# Designing a minibinder against a Bacillus phage protein

This site poses a problem of mixed chemistry. The target, a phage protein from Bacillus, presents aliphatic and aromatic side chains among charged ones, spread over helices, strands and loops. A binder must cover the nonpolar surface without burying polar groups that have no partner. The structures here are modeled, so every effect on binding is a prediction, not a measurement.

Target sequence, possibly a single domain: MNIIEQLYDEIHSPKITPHDLLRNVKLDNYLSIDFKYQDNFLIATSTCLVDKKIATFTYSFQNDKLISLKSIYDGEENEVYNRDEEIQRYYKKAKNLIYSESTAVV

Starting binder, a helical design of 70 residues: MTETERRLAETAGFLSVFERRQEAPESLRELLRGARRVLRERGDSMPPELRERLEEVARESADVLRRQAQ

In silico complex, binder last:
């Protein structure tokens, strides 16, 4: 899939759905999943075991699309995914490719 | 990506999405082809602002490729 197809997919694809999370609750390392609705976001918080330590994942959904995913593991919080940042990353990659090719033409 | 980051992504159900974003670099011809394909297949259903951005990418890409051929 090329950069523009990836950009379009990023804008429109759900990535992970709440339904996918419900299926994952059957996995042996899933301890709990909690859903709440807040400020037009569906917030899912899962608690899992990864390498015998607690991992907490917080999913933010809007319009059935994943907007962000954060993890807390071993005392460290990380933003695993941010939809707006991914969209900008693909668009910037497209523009950078055009620019680099345009400057190579003399 | 560390092994721990991979295990966390897998547990979160995000591993396949993460692996896809590490695809190989692409050429300007592939960029143009992709933009034209998306515009052809989705152009009537996409937001006008997005359509304008993709049309700009296609125009700019074609312009550079035309100059490279001369």
């Amino acid at each position: 899939m090329n950069i523009i197809e990836q950009l379009y997919d990023e804008i429109h694809s759900p990535k992970i759905t709440p339904h996918d999370l419900l299926r994952n609750v059957k996995l042996d390392n899933y301890l709990s999943i909690d859903f709440k609705y807040q400020d037009n976001f569906l917030i899912a918080t899962s608690t899992c075991l990864v390498d015998k330590k607690i991992a907490t994942f917080t999913y933010s959904f809007q319009n059935d699309k994943l907007i962000s995913l954060k993890s807390i593991y071993d005392g460290e919080e990380n933003e695993v995914y941010n939809r707006d940042e991914e969209i900008q990353r693909y668009y910037k990659k497209a523009k950078n490719l055009i620019y680099s090719e345009s400057t190579a033409v003399v | 990506m560390t092994e721990t980051e991979r295990r966390l992504a897998e547990t979160a159900g995000f591993l396949s999405v993460f692996e896809r974003r590490q695809e190989a670099p692409e050429s300007l011809r592939e960029l143009l082809r992709g933009a034209r394909r998306v515009l052809r297949e989705r152009g009537d259903s996409m937001p006008p602002e997005l359509r304008e951005r993709l049309e700009e990418v296609a125009r700019e890409s074609a312009d550079v490729l035309r100059r490279q051929a001369q």

Each trial makes one substitution in the template, the best binder so far.

1. R7K changes a residue in binder helix 1 that rests against target D51 and forms a salt bridge with it. For this binder, the substitution is predicted to be binding-neutral. Lysine keeps both interactions, suggesting that either long, positive side chain can serve D51. The template keeps R7.

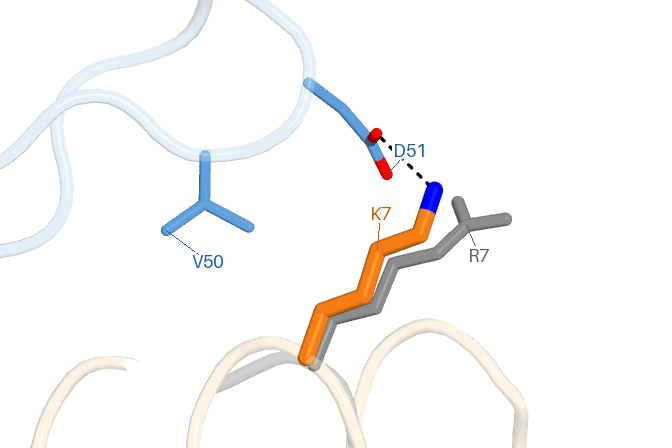
R7K beside target V50 and D51, with the old side chain gray, the new one orange and target residues blue, as in all close-ups. These views use one predicted model apiece and draw its polar contacts as dashes; the description keeps to bonds found in a majority of the models.

2. T11I replaces a helix 1 threonine that lies against target Y30, C48, V50 and F57 and makes a backbone hydrogen bond to Y30. In the model, T11I appears to impair binding to the target. Isoleucine retains the hydrogen bond and most of the packing but no longer packs against Y30, and binder R7 loosens against target D51. The larger side chain may fit this spot less well, so T11 stays.

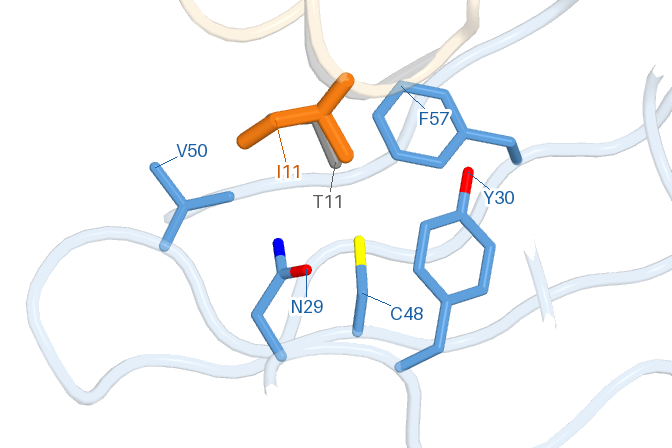
T11I with target N29, Y30, C48, V50 and F57.

3. E23R reverses the charge of a binder loop residue that hydrogen bonds to target Q6. With the binder so modified, its predicted affinity holds steady. Arginine gives up the bond and only grazes target M1. An exposed hydrogen bond competes with water, which may explain why this one is dispensable. The template is unchanged.

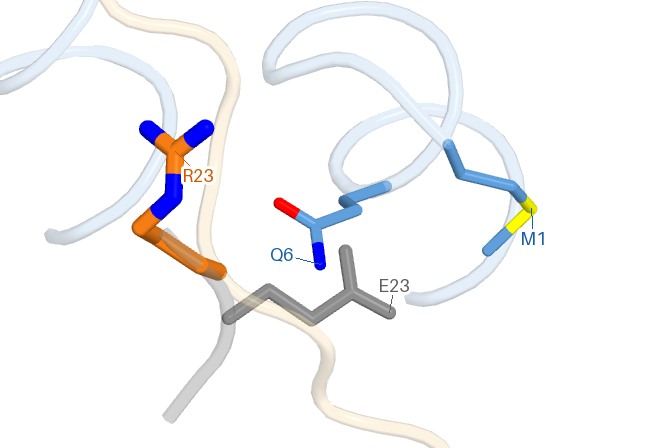
E23R with target M1 and Q6.

4. G13A adds a methyl group in the loop after binder helix 1, where glycine just brushes target I16 and N24. Predicted affinity is retained from the template. Alanine makes the same faint contacts, so the methyl seems to be accommodated without covering useful surface. G13 remains.

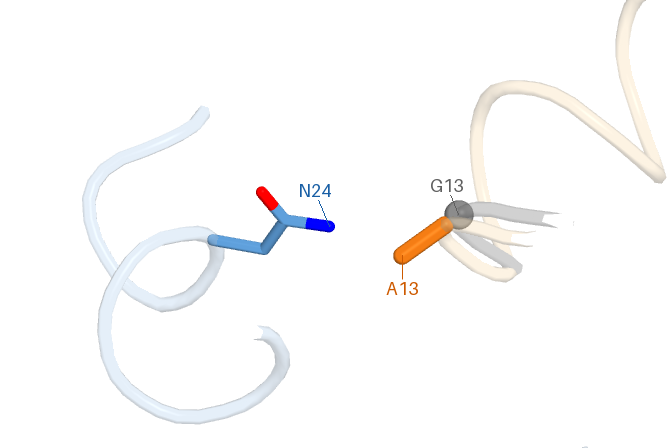
G13A near target N24.

5. R20H removes a binder loop arginine that forms a salt bridge with target D9 but also sits near the like charge of target K15. For this binder, R20H is computed to be binding-neutral. Histidine has only a glancing contact with target Q6. Losing an attraction and a repulsion together may cancel out, or both may be weak. The template keeps R20.

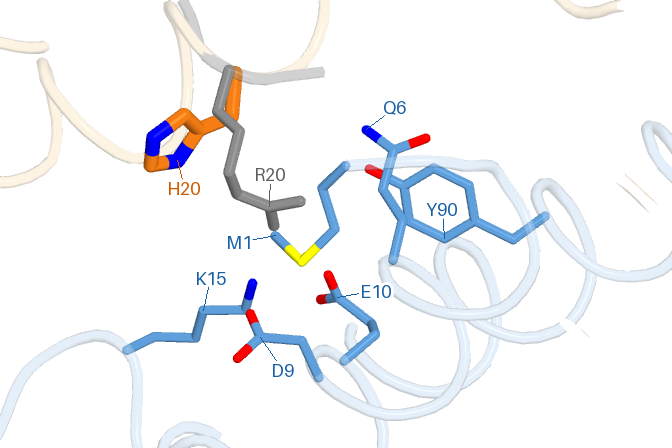
R20H among target M1, Q6, D9, E10, K15 and Y90.

6. F14D puts a carboxylate in binder helix 2, replacing a ring that lies against target I16, L66, L69, V80 and Y81. The substitution appears to have no effect on predicted binding. Aspartate hardly reaches I16, but binder F18 now settles against L69 and V80. This neighboring ring may compensate, so the hydrophobic patch could still matter even though F14 is replaceable. The substitution is not carried forward.

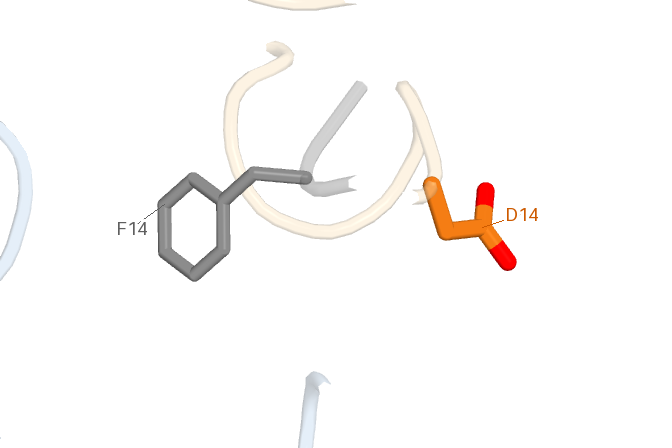
F14D, with the old binder laid onto the new pose and no target residue close enough to draw.

7. R53M changes a residue in binder helix 4 that leans on target Y91. The modified binder's predicted affinity holds steady. Methionine keeps Y91 and adds target L7, which binder L50 now reaches as well. The contact with Y91 probably relies on the nonpolar length of the side chain more than on its charge. The added packing brings no clear gain, and R53 stays.

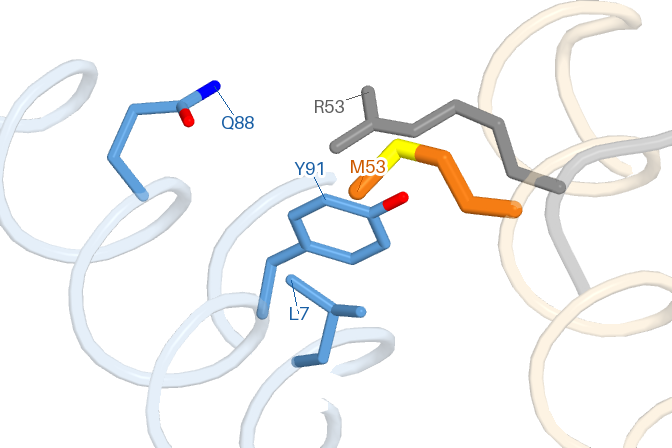
R53M with target L7, Q88 and Y91.

8. E30G removes a side chain from binder helix 3 that scarcely meets target N2. Computed affinity stays at the template's level. Glycine is just as peripheral, and although binder E26 loses its hydrogen bond to the backbone of target I3, no cost is evident. Position 30 seems to contribute little to the interface. The template is unchanged.

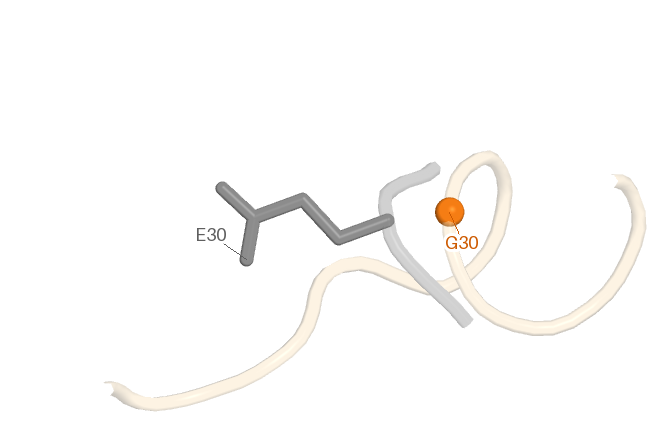
E30G, with no target residue close enough to draw.

9. V38Y enlarges a helix 3 residue that sits against I4, E5 and Y8 of the target's first helix. For this binder, V38Y is predicted to help binding. Tyrosine keeps I4 and Y8, leaves E5, and reaches far enough to hydrogen bond to target H12. Elsewhere, binder R42 gains a hydrogen bond to target Y8, and binder E23 a salt bridge to target K93. A broad ring with a polar tip plausibly suits this partly exposed helix face, though the other shifts may contribute. The V38Y design becomes the template.

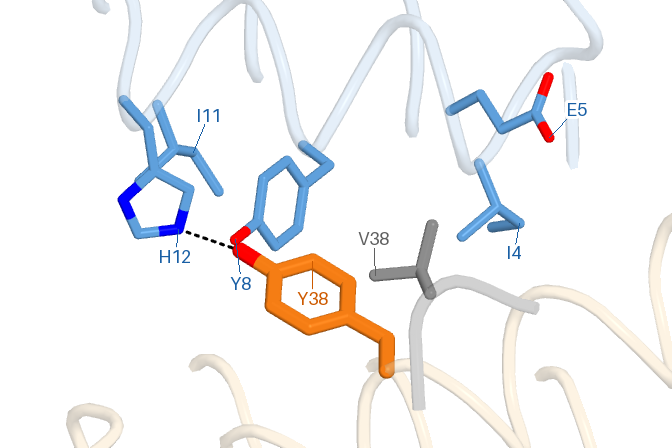
V38Y with target I4, E5, Y8, I11 and H12.

10. E26V alters the loop before binder helix 3, where glutamate lies against target N2 and I3 and hydrogen bonds to the I3 backbone. In the model, E26V appears to impair binding. Valine keeps the packing and adds target L97, but it cannot make the hydrogen bond, and binder L31 loses contact with I3. Target I3 begins a helix, where free backbone NH groups and the helix dipole favor a negative partner. Extra nonpolar contact apparently cannot replace that match, and E26 stays.

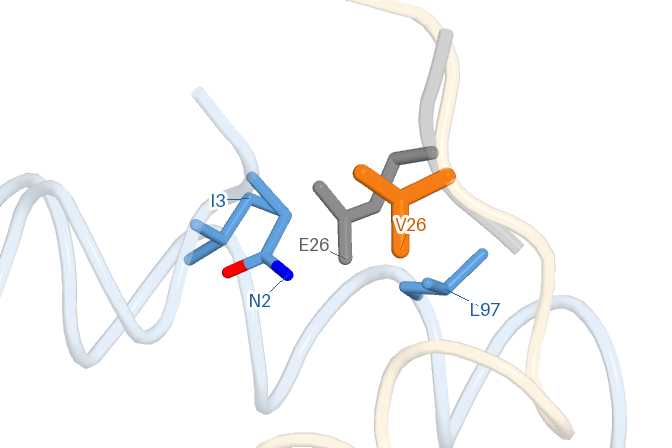
E26V with target N2, I3 and L97.

11. L8I moves the branch point of a helix 1 side chain that nestles against target V50, F57 and Y73. With this modification, predicted affinity holds steady. Isoleucine loses V50 but keeps both aromatic partners, suggesting that this strand surface tolerates some variation in hydrophobic shape. The template keeps L8.

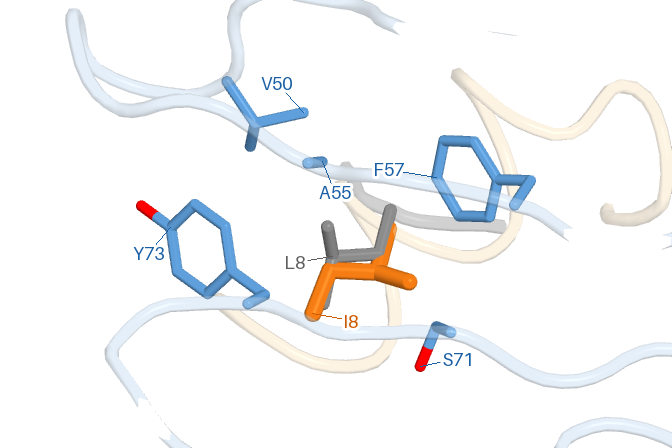
L8I with target V50, A55, F57, S71 and Y73.

12. L54R introduces a charge in binder helix 4, where leucine lightly touches target I4 and L7. Predicted affinity is greatly diminished relative to the template. The variant has no reliable bound arrangement, so its contacts cannot be read. A likely explanation is that arginine brings bulk and an unpaired charge into nonpolar surroundings, possibly disturbing the binder's own core too. L54 is retained.

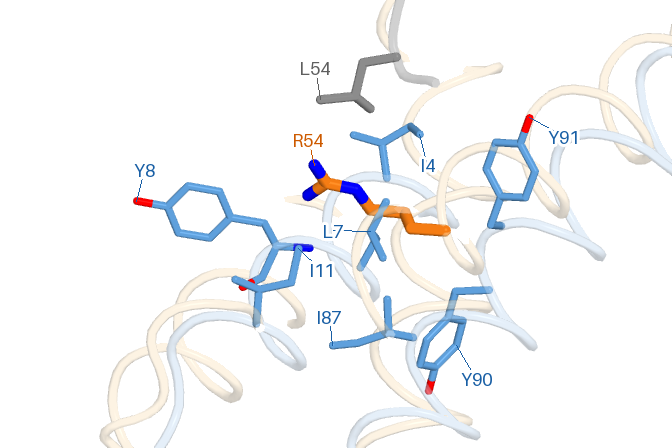
L54R laid onto the template's pose, with target I4, L7, Y8, I11, I87, Y90 and Y91.

13. S61F replaces a small helix 4 residue that only skims target I98. For this binder, S61F is predicted to hinder binding severely. The model cannot place the variant on the target with confidence. The ring probably needs more room than exists beside I98: light contact does not guarantee free space. S61 stays.

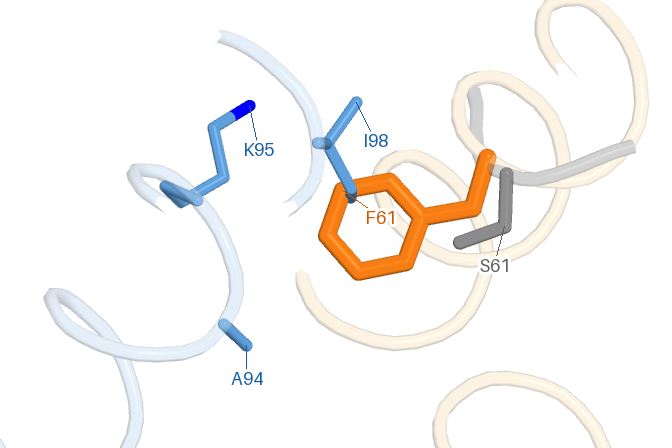
S61F laid onto the template's pose, with target A94, K95 and I98.

14. Y38I exchanges the binder tyrosine that rests on target I4 and Y8 and hydrogen bonds to target H12. The substitution appears to weaken predicted binding. Isoleucine contacts target I4, E5 and Y8, as valine did, and misses H12; binder E23 also loses its salt bridge with target K93. Both branched aliphatic residues trail tyrosine, so reach or ring shape seems to count beyond hydrophobicity alone. The template keeps Y38.

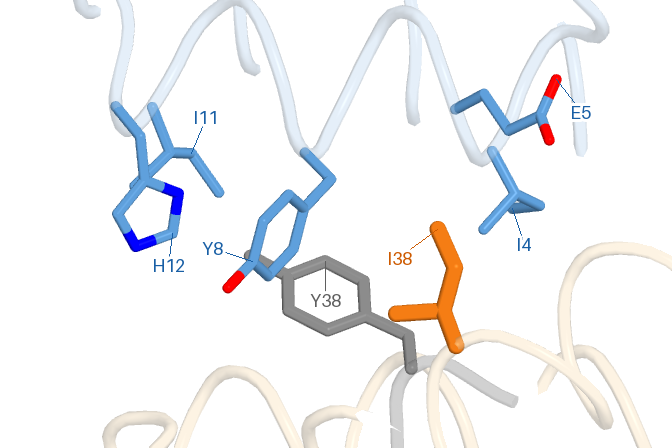
Y38I with target I4, E5, Y8, I11 and H12.

15. V17E adds a charge in binder helix 2, where valine rests against target K15. The binder's predicted affinity holds steady after the change. Glutamate keeps that packing and forms a salt bridge with K15, but it also approaches the negative charge of target D9. Repulsion may offset attraction on this mixed surface. V17 remains.

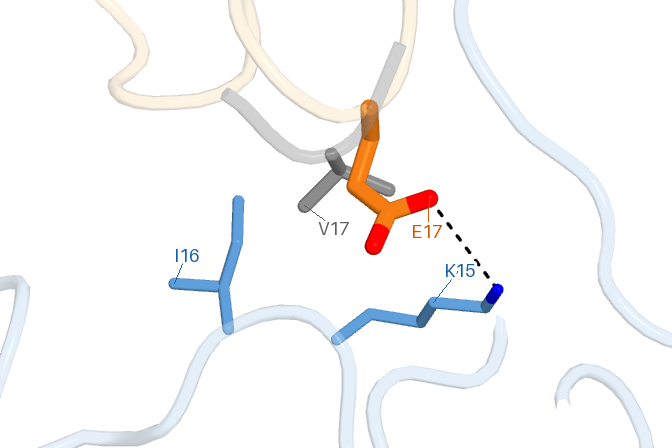
V17E with target K15 and I16.

16. E26R reverses the charge of the binder glutamate that lies against target N2 and I3 and bonds to the I3 backbone. Computed affinity falls far below the template's. Arginine makes only faint contact with N2, and binder L31 loses I3, as it did with valine. The series fits an electrostatic reading: at the start of this target helix, negative does best, neutral worse and positive much worse. Since the hydrogen bond lapsed harmlessly in trial 8, charge and fit may matter more than that bond. E26 stays.

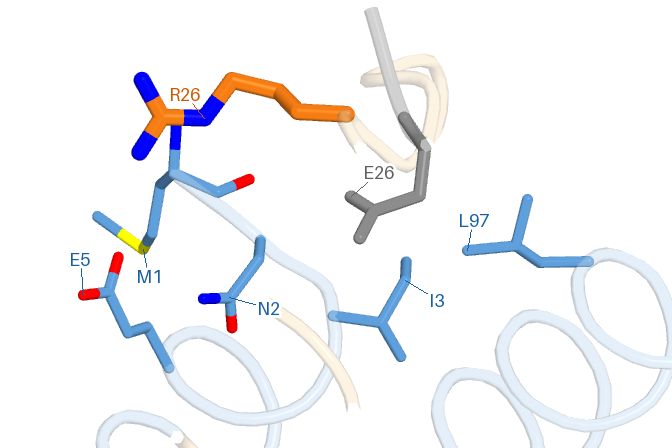
E26R with target M1, N2, I3, E5 and L97.

17. G34D adds a side chain in binder helix 3, where glycine is barely within reach of target I4. For this binder, G34D is predicted to help binding. Aspartate hydrogen bonds to target N2 and packs against I4, while binder A35 and M46 close onto target I4 and Y8, respectively. The gain plausibly comes from filling a gap with a carboxylate near the start of the target helix. Binder Y38 loses its bond to target H12 and binder R42 its bond to target Y8, so neither looks essential. G34D is carried forward.

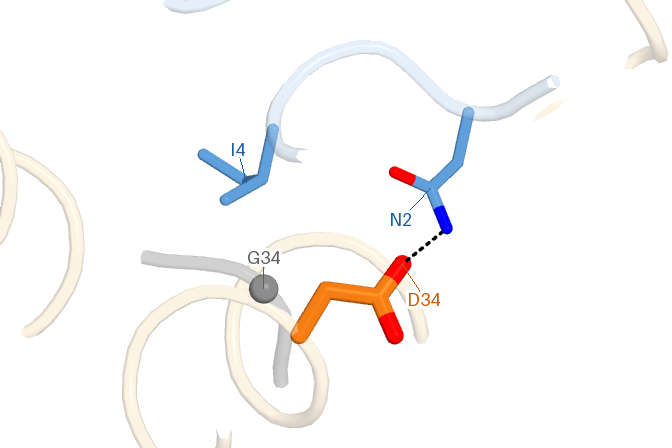
G34D with target N2 and I4.

The best design overall is G34D/V38Y, with a confidently modeled interface and predicted binding far better than that of the starting design.

Final sequence: MTETERRLAETAGFLSVFERRQEAPESLRELLRDARRYLRERGDSMPPELRERLEEVARESADVLRRQAQ

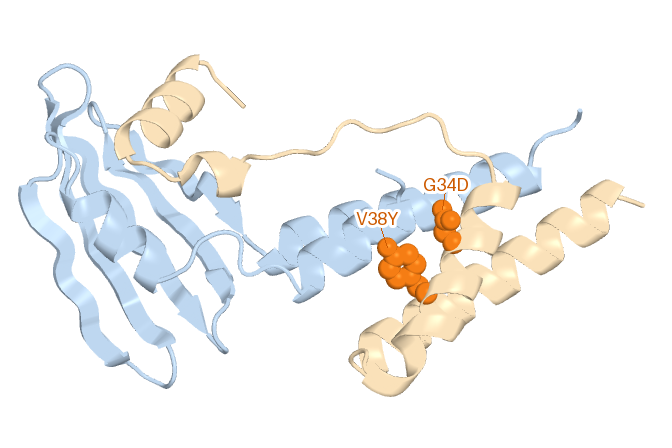
The final complex, with the target pale blue, the binder pale orange and the side chains that differ from the start as orange spheres.

The predictions favor a binder that closely fits the target's first helix. At its start, around target N2, I3 and I4, they favor carboxylates: glutamate at binder position 26 and aspartate at 34. Further along, over target I4 and Y8, they prefer tyrosine at 38 to valine or isoleucine. Nonpolar leucine at 54 and small serine at 61 suit the space between the two proteins, and binder L31 covers target I3, I4, A94, L97 and I98, although its role is not tested by substitution.

On the target's strands, the predictions favor threonine over isoleucine at binder position 11 and accept leucine or isoleucine at 8. Positions 7, 13, 14, 17, 20, 23, 30 and 53 each tolerate the one alternative tried, and exchanging charges there brings no predicted gain. The changes to avoid are loss or reversal of the negative charge at 26, a long charged side chain at 54 and a bulky ring at 61.